The binder covered a largely helical surface of FlhD, a flagellar transcriptional regulator from Burkholderiaceae, where nonpolar patches lay among charged side chains. All structures and binding effects were predictions from modelled complexes, not measurements.

Target sequence: MSATSDMLDEIREVNLSYLLFAQHLLREDKPMGMFRMGISDQLADVIASLSLAQTVKLAASNQMLCRFRFDDHTVLSALADKGKASAVAQAHSALLMASQPVGQIG

Starting binder, a 68-residue minibinder: SLYRSEEEILKTNIEVAKFVLRDYSERYGFEFDENDEEYMKEAAKIIDEEVIGPPSKEEVEWILKIVN

Predicted complex (target, then binder):
């Protein structure tokens, strides 16, 4: 077996595990699965509806299907910036500035 | 159907935002009122843009082509 063939098999294994886990979450609680996986409403419906055979077919990509998500500071900053109409948004901004996590700069 | 109305998508995204904000409340200790409809609508739009990113119709169509 070539090193390239082994690498492609490993990618496909990761994709399959990823898709099966995503399906499990989405079928159990769609909004929770969307939250955990970072995927849109339409994409969630497609993934949750795939048969096992279809899931295996999709997992056979030569590229990783999952990717990094952004960290919480980006979301918190956007909530603070756009939610100026409420005192909650101002509290969010103050909390973000006061409580920067030491281990998340990475 | 794979195509949902803007209103149906927003309703689902508000539920997603509740999960995100509950997680932030637990980990960072900030407060929010999930019964504040105006706030939750705005928060849902922001979280959809930042957590999920713009949905790709092409990605959905590509998947359907691959699996069918």
């Amino acid at each position: 077996m070539s090193a390239t063939s082994d690498m492609l098999d490993e990618i496909r294994e990761v994709n399959l595990s990823y898709l099966l886990f995503a399906q499990h979450l989405l079928r159990e609680d769609k909004p929770m699965g969307m939250f955990r996986m970072g995927i849109s409403d339409q994409l969630a419906d497609v993934i949750a509806s795939l048969s096992l055979a279809q899931t295996v077919k999709l997992a056979a990509s030569n590229q990783m299907l999952c990717r990094f998500r952004f960290d919480d500071h980006t979301v918190l900053s956007a909530l603070a910036d756009k939610g100026k109409a409420s005192a909650v948004a101002q509290a969010h901004s103050a909390l973000l500035m006061a409580s920067q996590p030491v281990g998340q700069i990475g | 159907s794979l195509y949902r109305s803007e209103e149906e998508i927003l309703k689902t995204n508000i539920e997603v935002a509740k999960f995100v904000l509950r997680d932030y409340s637990e980990r960072y200790g900030f407060e929010f009122d999930e019964n504040d409809e105006e706030y939750m609508k705005e928060a849902a739009k922001i979280i959809d843009e930042e957590v999920i990113g713009p949905p790709s119709k092409e990605e959905v169509e590509w998947i359907l082509k691959i699996v069918n």

Each candidate carried swaps in the binder and was compared with the reference, the best design up to that point.

The first candidate carried L2->S/F30->L/I46->D. L2 had touched target V46, F30 target H92 and L95, and I46 target A78, L79 and K82. Where these swaps were made, predicted affinity slipped, and the complex could not be modelled reliably. A carboxylate beside target L79 may have been costly, although no swap was isolated.

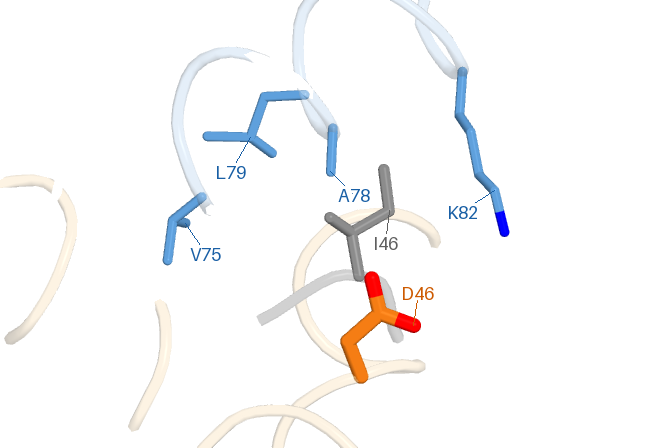
I46->D overlaid on the reference pose near target A78, L79 and K82, with the old side chain gray, the new one orange and target residues blue. Throughout, dashed lines are the polar contacts of just the one model drawn; the text goes by what most predictions agree on, which may be fewer bonds.

R4->H replaced a loop arginine that formed a salt bridge with target D41 while lying near the like charge of target K30. The swap impaired predicted binding and left the pose uncertain. Histidine, shorter and mostly neutral, probably could not sustain the bridge.

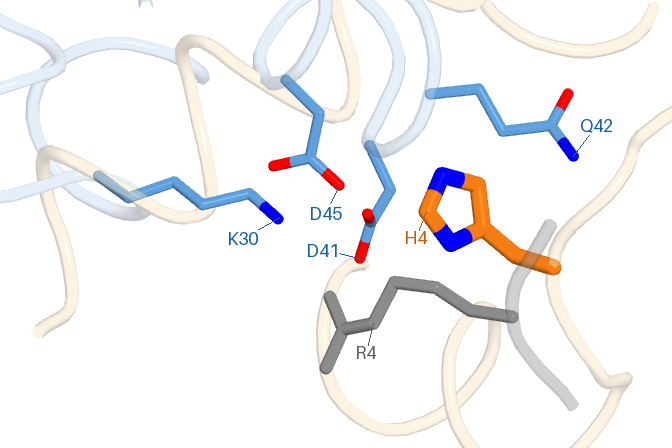
R4->H overlaid on the reference pose near target K30, D41 and D45.

In F30->T/P55->S/V67->H, the original residues had met target H92 and L95 (F30), S40 (P55), and L50 and Q54 (V67). Incorporating the swaps sharply reduced predicted affinity, and no dependable pose emerged. Each made a nonpolar contact more polar, a plausible shared cause.

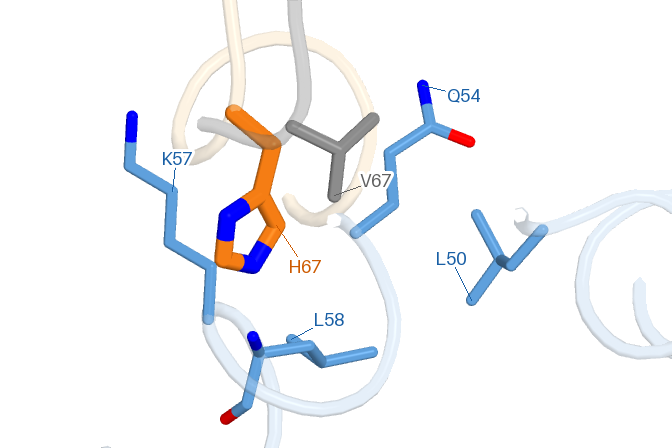
V67->H with target L50, Q54, K57 and L58.

V16->I enlarged a first-helix residue seated against target P31, M34 and F35. With this swap, predicted affinity fell steeply and the binder's placement became unclear. The chemistry was nearly unchanged, so the site probably lacked room for another carbon.

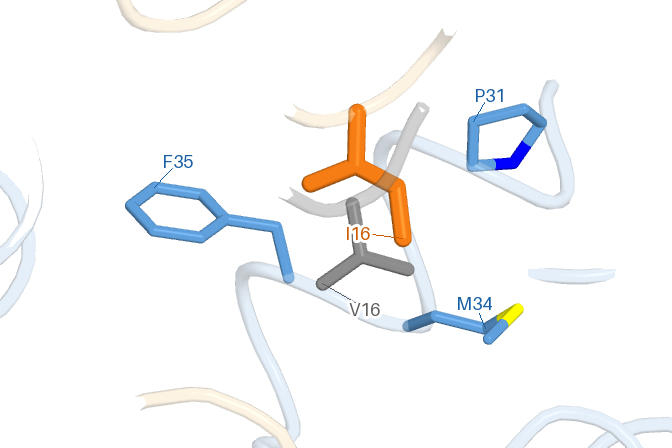
V16->I with target P31, M34 and F35.

D23->K/E50->D reversed a charge beside target F35 and shortened an acid resting on target A78. The pair severely impaired predicted binding and gave no trustworthy pose. Neither original residue had formed a salt bridge with the target, and the contacts did not explain the loss.

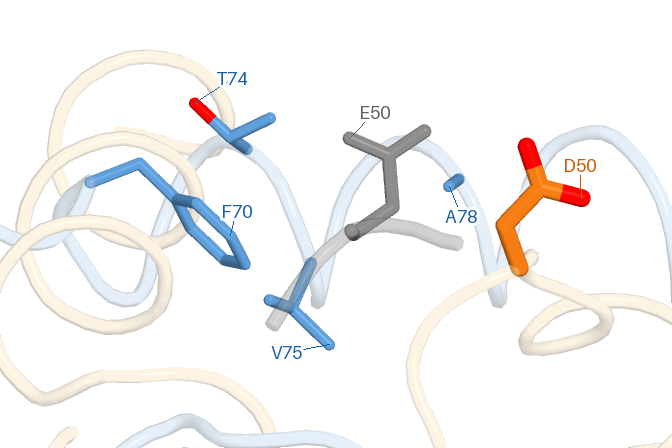
E50->D overlaid on the reference pose near target F70, V75 and A78.

E31->F/Y39->S/V67->Q came next. E31 had made a backbone hydrogen bond with target H92, Y39 had leaned on target V88 and H92, and V67 on target L50 and Q54. Incorporating these swaps greatly reduced predicted affinity, leaving the complex unresolved. Losing the tyrosine ring or again making position 67 polar could have contributed.

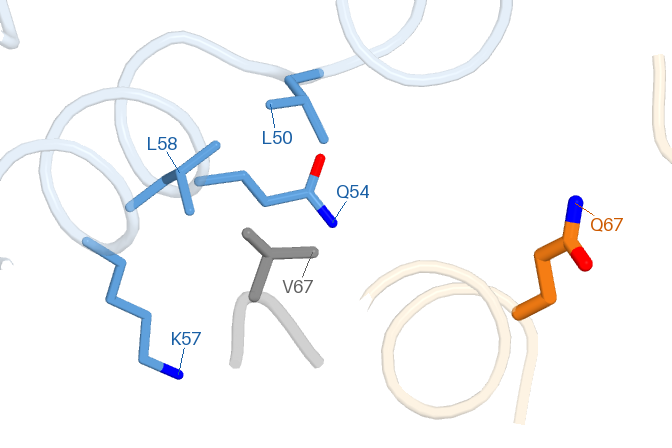
V67->Q overlaid on the reference pose near target L50, Q54 and L58.

R4->Q/F30->Y/I66->E altered the partners of target D41, of target H92 and L95, and of target L58, respectively. Where these swaps were made, predicted affinity dropped markedly, and no pose was well supported. Glutamine could not form the salt bridge, and glutamate probably suited the leucine surface poorly, but the effects were not separable.

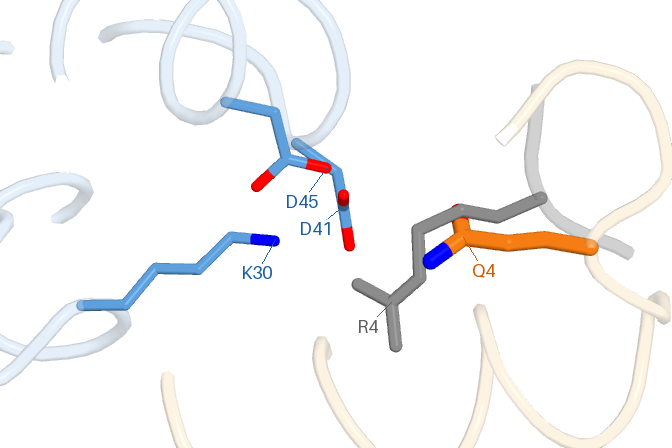
R4->Q overlaid on the reference pose near target K30, D41 and D45.

Y3->P/V16->I/I52->L combined the earlier swap against target P31, M34 and F35 with changes at Y3, which had no lasting target contact, and I52, which lay over target G38, I39 and S40. The set impaired predicted binding, again without a reliable pose. Crowding at position 16 remained plausible, although it was unclear why the loss was smaller than with V16->I alone.

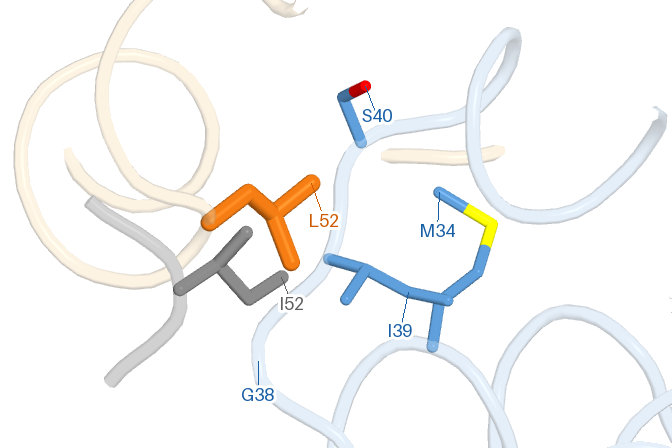
I52->L with target M34, G38, I39 and S40.

V16->L/R27->Y changed the same valine, together with an arginine paired with target D72. Incorporating both cut predicted affinity sharply and left the binding mode undefined. Either extra bulk at position 16 or removal of the salt bridge could have been responsible.

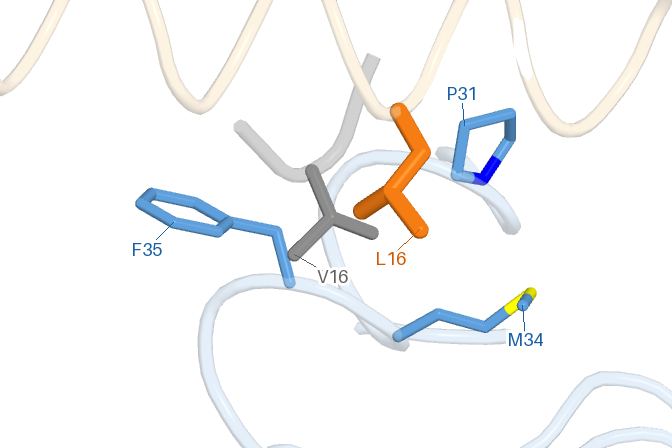
V16->L with target P31, M34 and F35.

E15->I/I52->F replaced a glutamate against target P31 and the isoleucine over target G38, I39 and S40. Where these swaps were made, predicted affinity climbed, and the candidate became the reference. Both new residues kept those partners, and binder I66 additionally reached target K57. Isoleucine probably matched the nonpolar proline better than an acid did, while a flat ring may have suited the backbone exposed at glycine. Neither swap could be credited alone.

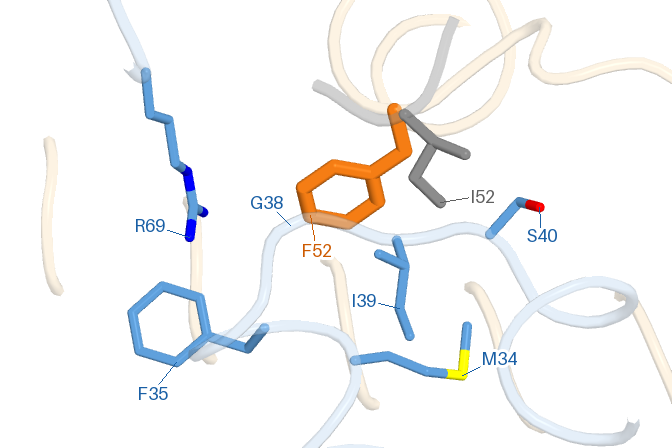
I52->F with target M34, G38, I39 and S40.

In the new reference, Y24 touched target L76 and I63 touched target L58. Y24->H/I63->Q strongly impaired predicted binding, and the model no longer settled on a pose. Both swaps set more polar groups against leucines, which likely weakened hydrophobic packing.

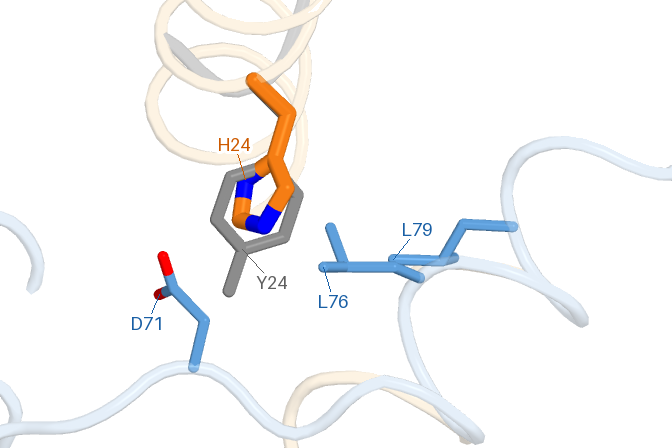
Y24->H overlaid on the reference pose near target D71, L76 and L79.

V51->I lengthened a second-helix side chain that touched target V75. Incorporating it boosted predicted affinity, and the swap was carried forward. I51 reached target D72 and L76 as well as V75, suggesting that the added carbon filled available space. Elsewhere, binder V67 gained target L58 and binder I66 lost target K57.

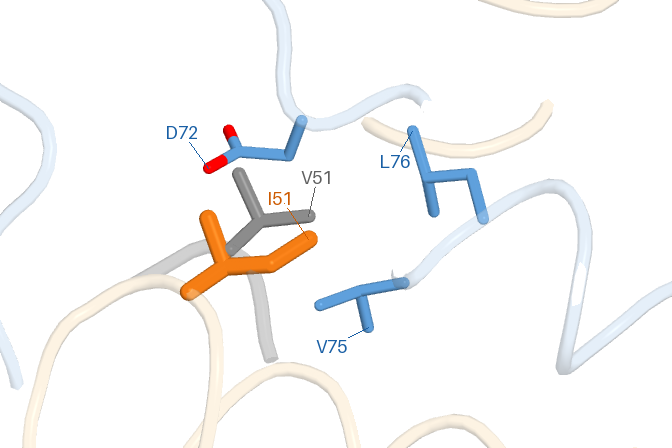
V51->I with target D72, V75 and L76.

F19->W/Y24->F/D36->E followed. F19 had covered target P31, M32 and F35, Y24 had hydrogen-bonded to target H73 while touching L76, and D36 had only grazed target S86. With these swaps, predicted affinity fell steeply. The binder shifted: W19 lost target P31, F24 lay against target D72, V75 and L76 without the hydrogen bond, and E36 had no steady partner. Binder N68 also lost its hydrogen bond to target Q54. The larger indole or the missing hydroxyl may have unsettled the fit.

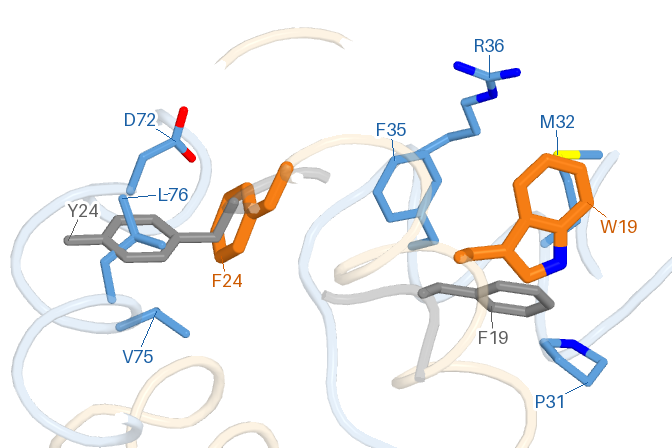
Y24->F and F19->W with target M32, F35, D72, V75 and L76.

D23->E extended the acid beside target F35 by one methylene. The swap severely impaired predicted binding. E23 still touched F35, and binder Y28, I51 and S56 even gained contacts with target L95, F70 and S40, respectively. The contacts offered no explanation for the decline.

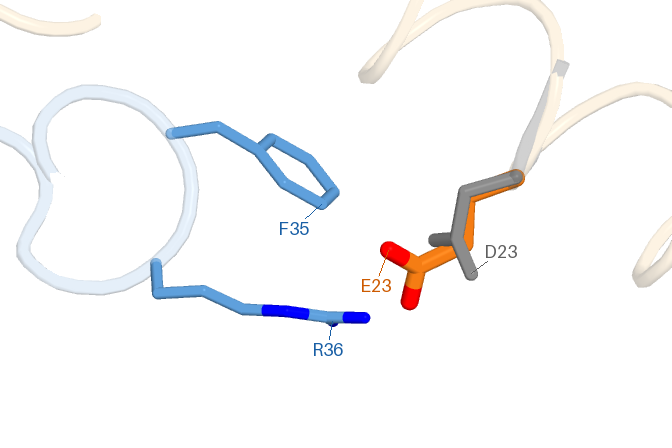
D23->E with target F35 and R36, the old binder overlaid on the new pose.

Y24->F/R27->Q/V60->F changed the hydrogen-bond partner of target H73, an arginine now paired with target D71, and a valine against target Q42 and V46. Incorporating the swaps greatly reduced predicted affinity. F24 again met target D72, V75 and L76 without a hydrogen bond, Q27 merely brushed D72, and F60 retained only target V46. Binder D23 also approached the like charge of target D72. Lost polar pairing and added repulsion were likely contributors.

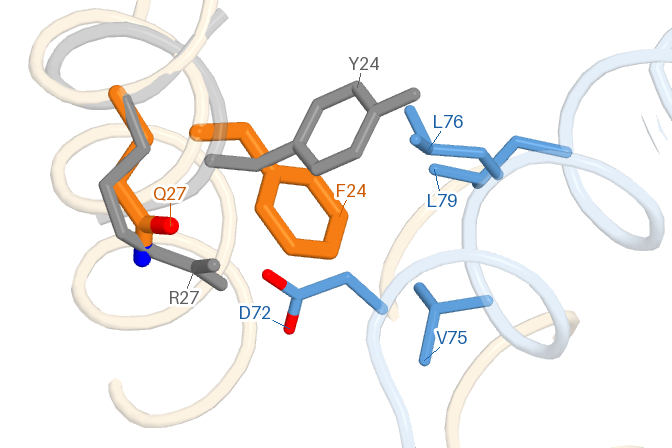
Y24->F and R27->Q with target D72, V75 and L76, the old binder overlaid on the new pose.

V16->A/F19->L/P55->H trimmed the residues against target P31, M34 and F35 (V16) and P31, M32 and F35 (F19), and replaced a proline that skimmed target S40 and Q42. Where these swaps were made, predicted affinity rose, and all were retained. A16 kept P31 and M34, L19 kept M32 and F35, and H55 made no stable contact. Binder T12, Y39 and E59 gained target K30, L79 and L43, respectively. Smaller side chains may have let the first helix seat better, consistent with the losses seen with larger ones, though no swap was isolated.

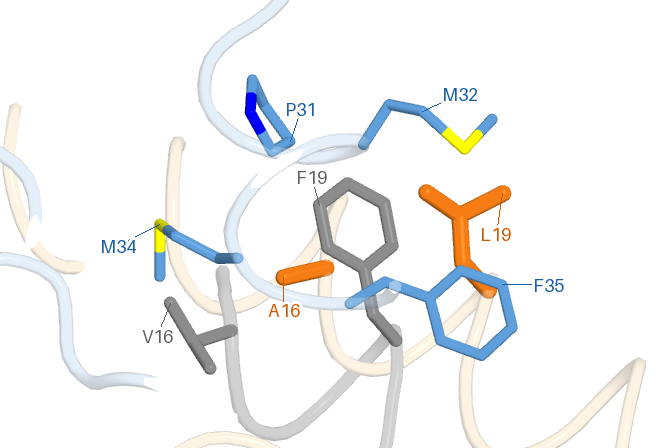
F19->L and V16->A with target P31, M32, M34 and F35.

I15->L exchanged isomers against target P31. Predicted binding was essentially unmoved, and the reference was kept. L15 preserved the contact, while binder Y39 lost target L79. The proline apparently accepted either aliphatic shape.

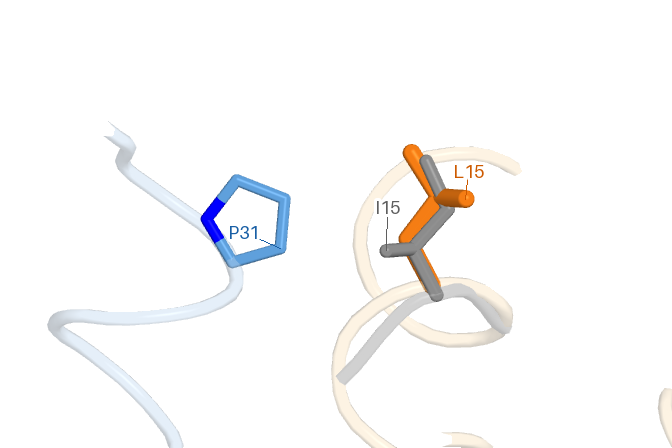
I15->L with target P31.

The best design carried E15->I/V16->A/F19->L/V51->I/I52->F/P55->H. Its interface was modelled with confidence, and it was predicted to bind far better than the starting design.

Final sequence: SLYRSEEEILKTNIIAAKLVLRDYSERYGFEFDENDEEYMKEAAKIIDEEIFGPHSKEEVEWILKIVN

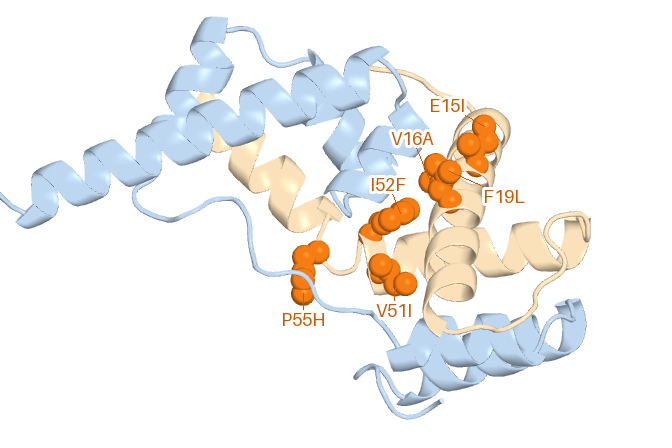
The final complex, with the target pale blue, the binder pale orange and side chains differing from the start as orange spheres.

Against target P31, M32, M34 and F35, the predictions favored compact nonpolar binder residues: isoleucine or leucine at 15, alanine at 16 and leucine at 19. They favored more bulk nearby, with isoleucine at 51 against target V75 and L76 and, in a combined swap, phenylalanine at 52 over target G38 to S40. Binder Y39, I46 and I47 covered target L79, while V60, W62, I63, I66 and V67 covered the patch formed by target V46, L50 and L58. The preferred design also retained polar links from binder R4 to target D41 and D45, Y24 to H73, R27 to D71 and N68 to Q54.

The predictions argued against enlarging position 16, replacing R4 with histidine or lengthening D23, each tested alone. On weaker evidence from combined swaps, they also disfavored tryptophan at 19, replacing Y24 or R27, and polar residues at 46, 63, 66 or 67.